A phenylalanine, set among leucines and isoleucines on a helical surface, is the landmark of this site on a bacterial RiboL-PSP-HEPN domain-containing protein.

The target's sequence: MSENDKFRELFQRYICLKRICENARERVSNPGDKYAQKIEIPLSGKKAVNRKREVAKYFDALYFKIDELFFLDIVAHFEQIVFNEINNASGQLKGIVKERYRKPAPFNKIVASFVKDEEDIYSLKNVYNLLENHIPKSLSEQLSAIIEHRNFIAHGGRIGKQSNNSVENTVTILSEILRRI

The starting design, a 75-residue minibinder: MSRLQLARQLAQAIQNDDQAGFFELVIEQETDPEIRARFERGLARYRALADDPDRQDLALLAEVEEFYRRYLLGR

Predicted starting complex, target first:
Amino acid sequence: MSENDKFRELFQRYICLKRICENARERVSNPGDKYAQKIEIPLSGKKAVNRKREVAKYFDALYFKIDELFFLDIVAHFEQIVFNEINNASGQLKGIVKERYRKPAPFNKIVASFVKDEEDIYSLKNVYNLLENHIPKSLSEQLSAIIEHRNFIAHGGRIGKQSNNSVENTVTILSEILRRI
Amino acid sequence: MSRLQLARQLAQAIQNDDQAGFFELVIEQETDPEIRARFERGLARYRALADDPDRQDLALLAEVEEFYRRYLLGR
């Protein structure tokens, strides 16, 4: 399976959705547009004197939410790829260790302890720790910012740090990291 | 070489009984002097046990475990 195919598909969906929303915004700004009547965008409780401004506010909020959702999807896809690679490598190594170093007791207990000792490898912190010293520092800093922003979104702003990482920049950064592993 | 690529090479090295050669490669590539020294000590211990195959196997398992912890678990 091509990992770049999934990133490309997600980014294309993001662009398509943003384009559709831009077209809808333009039409909804026109009060006589029949398309605008079907969408039924809630305007403010006050009568809007400037319809274009109120529509823009609504769509800016929508764009922000779309950006958050696709950012989360991109990061989740990156996580899945890295976790699969770690799991495959770990499984191969543990299997070979178990088979190659088959020994009677007490040595087999040492091998079983190695194979059984599962750390939680399914976290972005672990991914960062694995990568930080093996990719350029600028990429590791960008990855850290992406992880902090993801935590900020996922925990309602209680932890992590908000950033202005675009969906396009995030795809570019994470794709480059994947190419190097 | 990426950490994941190194893990695959270790699996191949174990299959081919070339674990010492693999850890020489790890030592050569490692830039952190503390980590490099740890693997240098481990490889030296492995070689010093050539007359005791069971102890030599245990020494090598310790090096494989240390590699797993540092390069696959990120410790």

All structures and outcomes here are computed rather than measured, with each effect judged by comparing predicted interfaces. Residues belong to the binder unless marked as the target's.

## Position 75

What does Arg75→Glu do at the tail of a design that has no reliable docking position? The mutant is inferior by the score, so the start remains the running best. With the charge reversed, docking is still unsettled, and no contacts explain the decline.

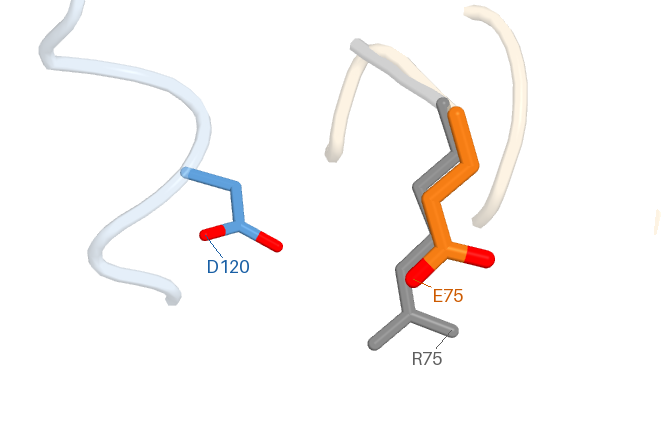
Arg75→Glu near target Asp120, with the old binder overlaid on the new pose, the old side chain gray, the new one orange and the target blue. Only one of the repeated predictions is pictured each time, with dashes for its possible hydrogen bonds; the discussion ignores those that don't recur across predictions.

## Positions 19, 61 and 72

How does Gln19→Met/Leu61→Ile/Leu72→Phe fare, changing residues in helices 2 and 4 that have no established contacts? The combination is predicted to be harmful and is dropped. The binder's placement stays uncertain, as does the cause.

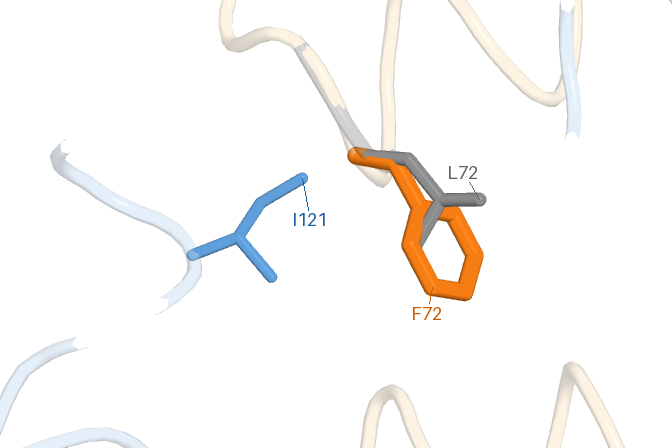
Leu72→Phe near target Ile121, with the old binder overlaid on the new pose.

## Position 8

What about Arg8→Tyr in helix 1, where arginine has no dependable partner? This mutant is predicted to bind far more tightly and becomes the running best. The binder now docks convincingly, with Tyr8 lying against target Ala89 and Gln92 and hydrogen-bonding to that alanine's backbone. A rigid ring tipped with a hydroxyl probably grips this helix better than a flexible, charged chain.

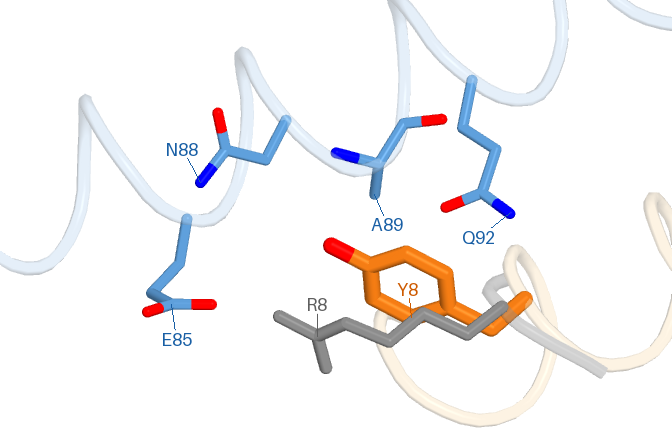
Arg8→Tyr with target Glu85, Asn88, Ala89 and Gln92.

## Position 64

Val64, in helix 4, rests against target Phe114, so what follows from Val64→Ala? Predicted binding is far weaker, and valine stays. The mutant has no trustworthy pose, suggesting that valine's two extra carbons supply important packing against the ring.

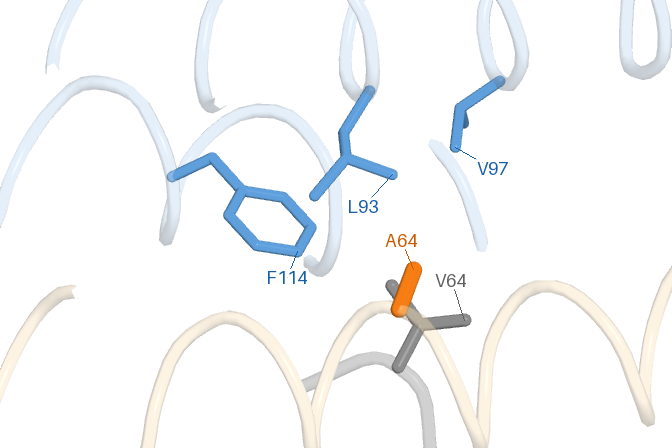
Val64→Ala with target Leu93, Val97 and Phe114.

## Positions 7, 63 and 64

Ala7 grazes target Ala89 and Leu93, Glu63 has no lasting contact, and Val64 meets target Phe114. What comes of Ala7→Ile/Glu63→Ala/Val64→Ala? It is far inferior by the score and is discarded. Docking becomes uncertain, which losing Val64 could explain by itself.

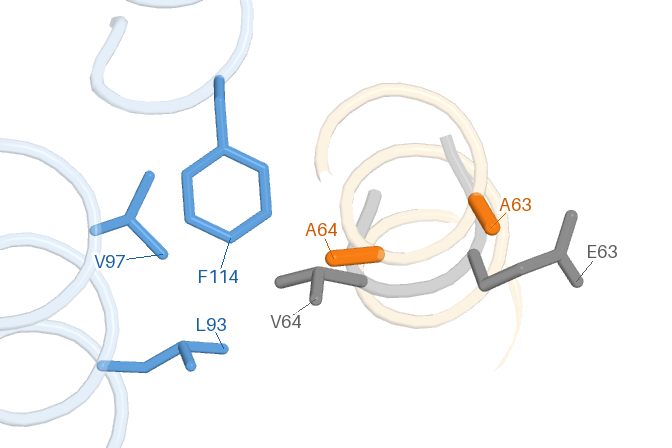
Val64→Ala and Glu63→Ala with target Leu93, Val97 and Phe114.

## Positions 6 and 64

How does Leu6→Arg/Val64→Ala do, changing a leucine with no regular target partner and the valine beside target Phe114? The pair is predicted to be very harmful and is rejected. The pose is lost, as with Val64→Ala alone, so the arginine's effect cannot be read.

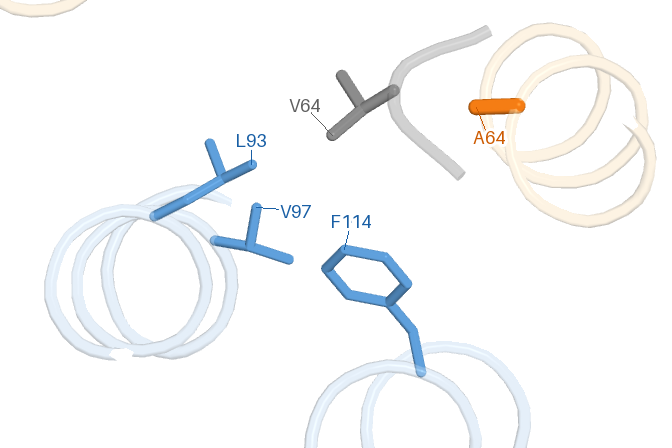
Val64→Ala overlaid on the earlier pose, with target Leu93, Val97 and Phe114.

## Position 8 again

What happens when Tyr8→Ser replaces the residue lying on target Ala89 and Gln92? The mutant is predicted to bind far more weakly, so tyrosine stays. No convincing complex forms. Serine keeps a hydroxyl, but probably lacks the reach and packing surface of the ring.

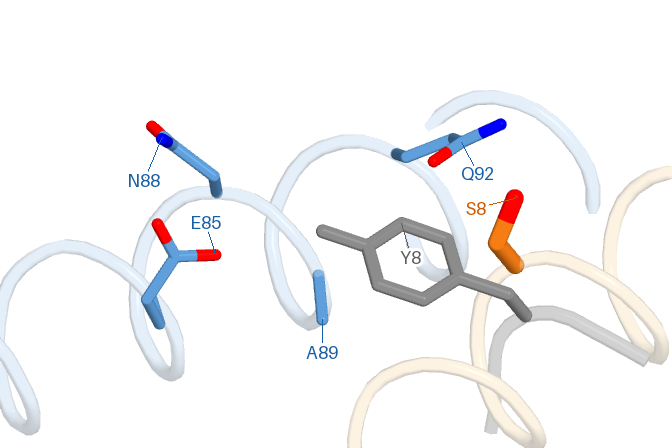
Tyr8→Ser with target Glu85, Asn88, Ala89 and Gln92.

## Position 7

What does Ala7→Ile do alone, where alanine just brushes target Ala89 and Leu93? It is predicted to be harmless but no real gain, leaving the running best unchanged. Isoleucine presses on both residues, and Leu72 reaches target Ile86. However, Leu61 leaves target Tyr101 and Tyr68 loses its hydrogen bond to target Lys94, so gains and losses may cancel.

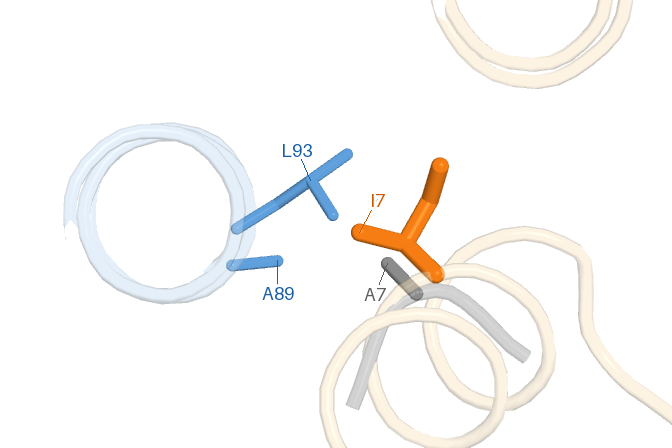
Ala7→Ile with target Ala89 and Leu93.

## Positions 7 and 25

And Ala7→Ile/Leu25→Gln, which also changes a helix 2 leucine with no consistent target contact? By the score this mutant is far inferior, and it is set aside. Its docking is unreliable. Since Ala7→Ile alone is neutral, suspicion falls on losing Leu25, which may support the binder's own fold.

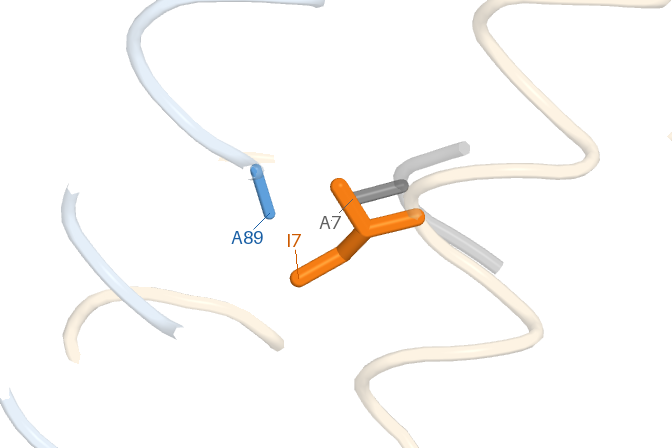
Ala7→Ile with target Ala89.

## Positions 7, 15 and 64

Gln15, in helix 1, skims target Ile96. What results from changing it along with two familiar positions, in Ala7→Ile/Gln15→Lys/Val64→Ala? Much weaker binding is predicted, and the running best stands. Like the earlier mutants with Ala64, this one has no settled pose, again implicating the missing valine.

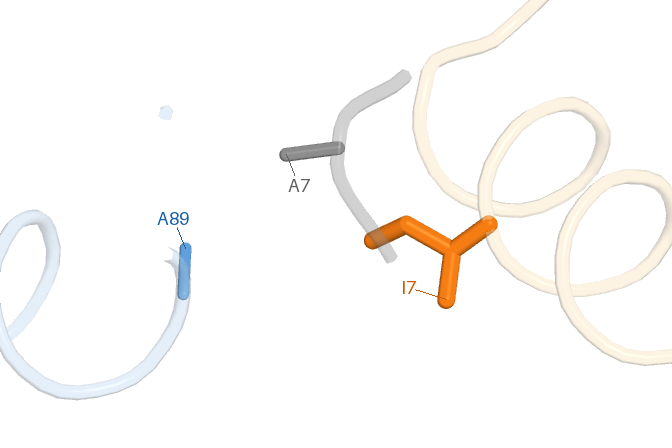
Ala7→Ile overlaid on the earlier pose, with target Ala89.

## Positions 46 and 60

Tyr46 in helix 3 has no stable target contact, while Leu60 in helix 4 just reaches target Tyr101. How does Tyr46→Gln/Leu60→Met compare? It is inferior by the score and is not kept. Met60 settles against target Tyr101 and other packing appears, but Leu10 parts from target Leu93 and Gln19 loses its hydrogen bond to target Tyr101. The losses may outweigh the gains, though neither swap can be singled out.

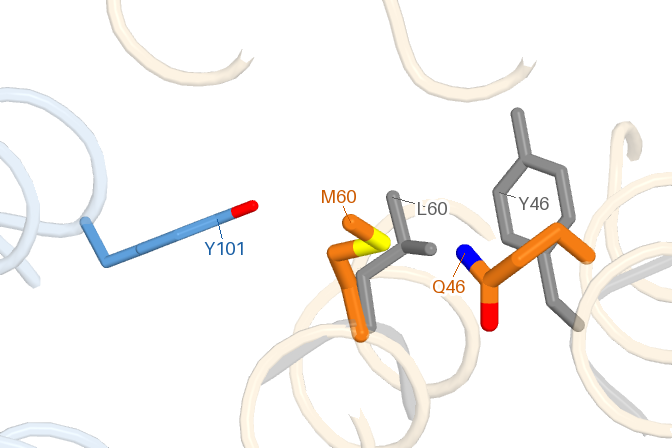
Leu60→Met and Tyr46→Gln with target Tyr101.

## Positions 15 and 63

What of Gln15→Lys/Glu63→Ala, at one residue that grazes target Ile96 and another without a lasting partner? The pair is predicted to be helpful and joins the running best. Contacts at both positions are unchanged, though Tyr8 now also meets target Asn88. That explains little; the shift in charge or alanine's preference for helices might contribute.

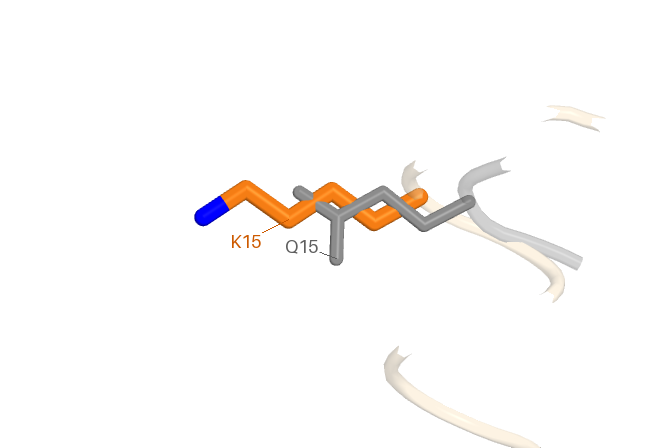
Gln15→Lys, with no target residue near enough to draw.

## Positions 7, 9 and 60

Ala7 now brushes only target Ala89, Gln9 has no regular partner, and Leu60 skims target Tyr101. Where does Ala7→Ile/Gln9→Arg/Leu60→Met lead? The mutant is predicted to bind more tightly, and all three swaps carry forward.

Ile7 fits against target Ala89 and Leu93, and Met60 against target Tyr101, while Arg9 finds no steady partner. Ala11 and Lys15 close onto target Ile96, and Asp54 onto target Phe107. Broader packing plausibly outweighs the hydrogen bonds lost by Gln19 and Tyr68 and the contact Tyr8 loses with target Asn88, but no single swap can take the credit.

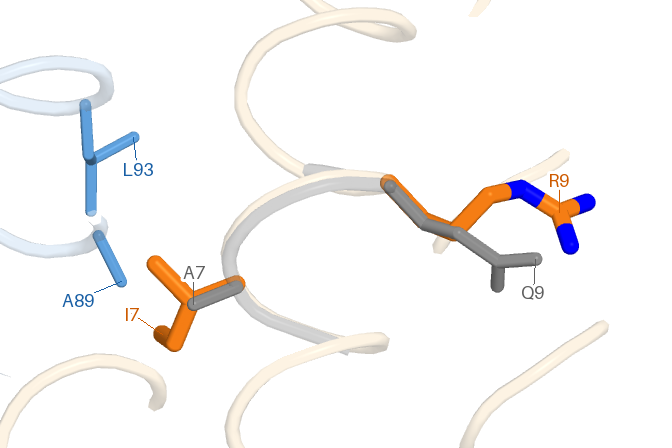
Ala7→Ile and Gln9→Arg with target Ala89 and Leu93.

## Positions 19 and 48

Gln19 lightly touches target Arg100 and Tyr101, and Ala48 in helix 3 has no persistent target contact. What does Gln19→Ala/Ala48→Glu bring? It is predicted to be very harmful and is dropped. Neither new residue engages the target. Despite some new contacts elsewhere, Ile7 and Leu10 lose target Leu93, and Ala11 loses target Ile96. Helix 1 seems to sit less snugly, through either swap or both.

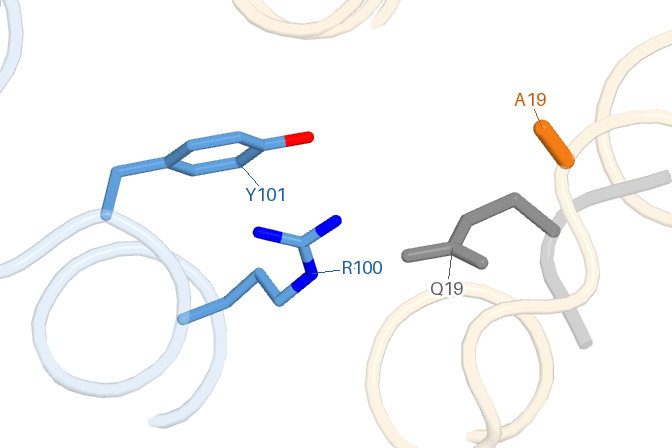
Gln19→Ala with target Arg100 and Tyr101.

## Positions 6, 48 and 49

What is the effect of Leu6→Arg/Ala48→Glu/Leu49→Tyr, at helix 1 and helix 3 residues that make no steady contact with the target? The mutant is far inferior by the score and goes no further. It has no dependable pose. Contacts offer no explanation, but adding charge and bulk at nonpolar positions may disturb the binder's fold.

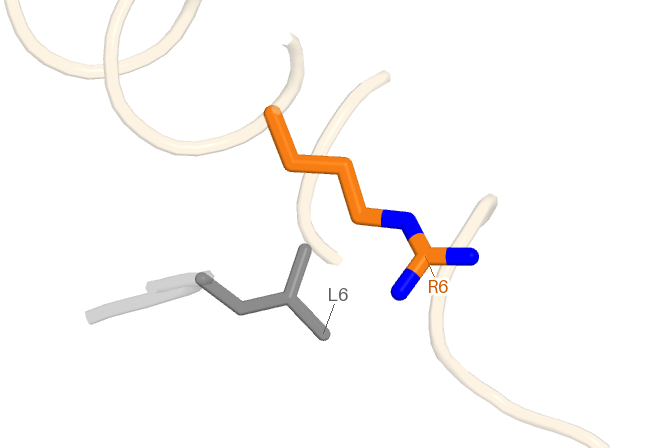
Leu6→Arg overlaid on the earlier pose, with no target residue near enough to draw.

## Position 3

Arg3, in helix 1, leans on target Leu130, so what does Arg3→Lys change? Tighter binding is predicted, and the swap is kept. Lys3 retains that contact, forms a salt bridge with target Glu132, and nestles against target Asn129, hydrogen-bonding to its side chain and backbone. Leu4 also gains target Leu130, and the backbone of Tyr71 hydrogen-bonds to target Asn129. With the charge unchanged, lysine's compact tip probably fits this polar corner better.

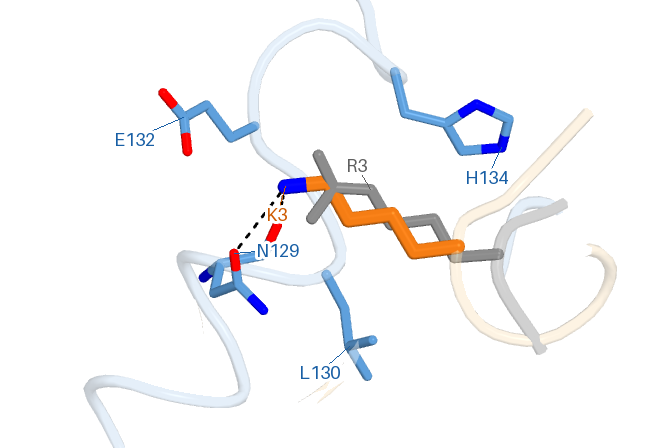
Arg3→Lys with target Asn129, Leu130, Glu132 and His134.

## What the target wants

The overall best carries Arg3→Lys/Ala7→Ile/Arg8→Tyr/Gln9→Arg/Gln15→Lys/Leu60→Met/Glu63→Ala. It is far superior to the start by the score, with a confidently predicted interface.

Its sequence: MSKLQLIYRLAQAIKNDDQAGFFELVIEQETDPEIRARFERGLARYRALADDPDRQDLAMLAAVEEFYRRYLLGR

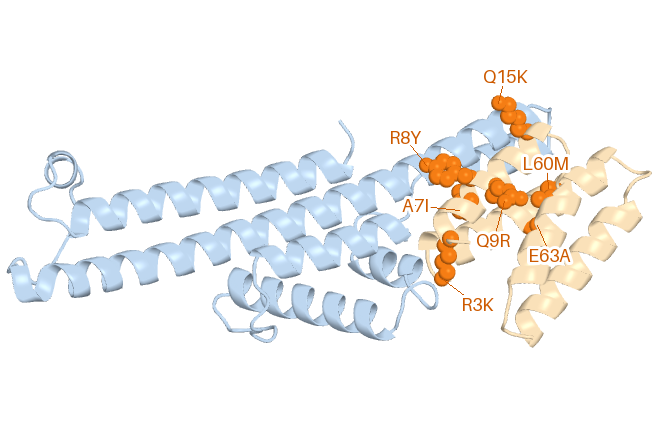
The final complex, with the target pale blue, the binder pale orange and side chains that differ from the start as orange spheres.

The predictions favor a binder that lays helices 1 and 4 across the target's nonpolar face. The clearest preferences are tyrosine at 8, rather than arginine or serine, against target Ala89 and Gln92; valine at 64 against target Phe114; and lysine at 3 beside target Asn129 and Glu132.

In the modelled complex, nonpolar side chains at 7, 10, 11 and 14 cover target Leu93 and Ile96. Leu58 and Leu61 meet target Phe107, and Tyr68 spans target Ser90 and Phe114. Aspartates at 17, 54 and 57 pair with the basic patch of target Arg100 and Lys103, though no mutant tests them.

The predictions argue against shrinking positions 8 or 64, making Leu25 polar, or loosening the packing of helix 1. They also suggest caution with glutamate at 48, which appears only alongside other swaps, both times in a far inferior mutant.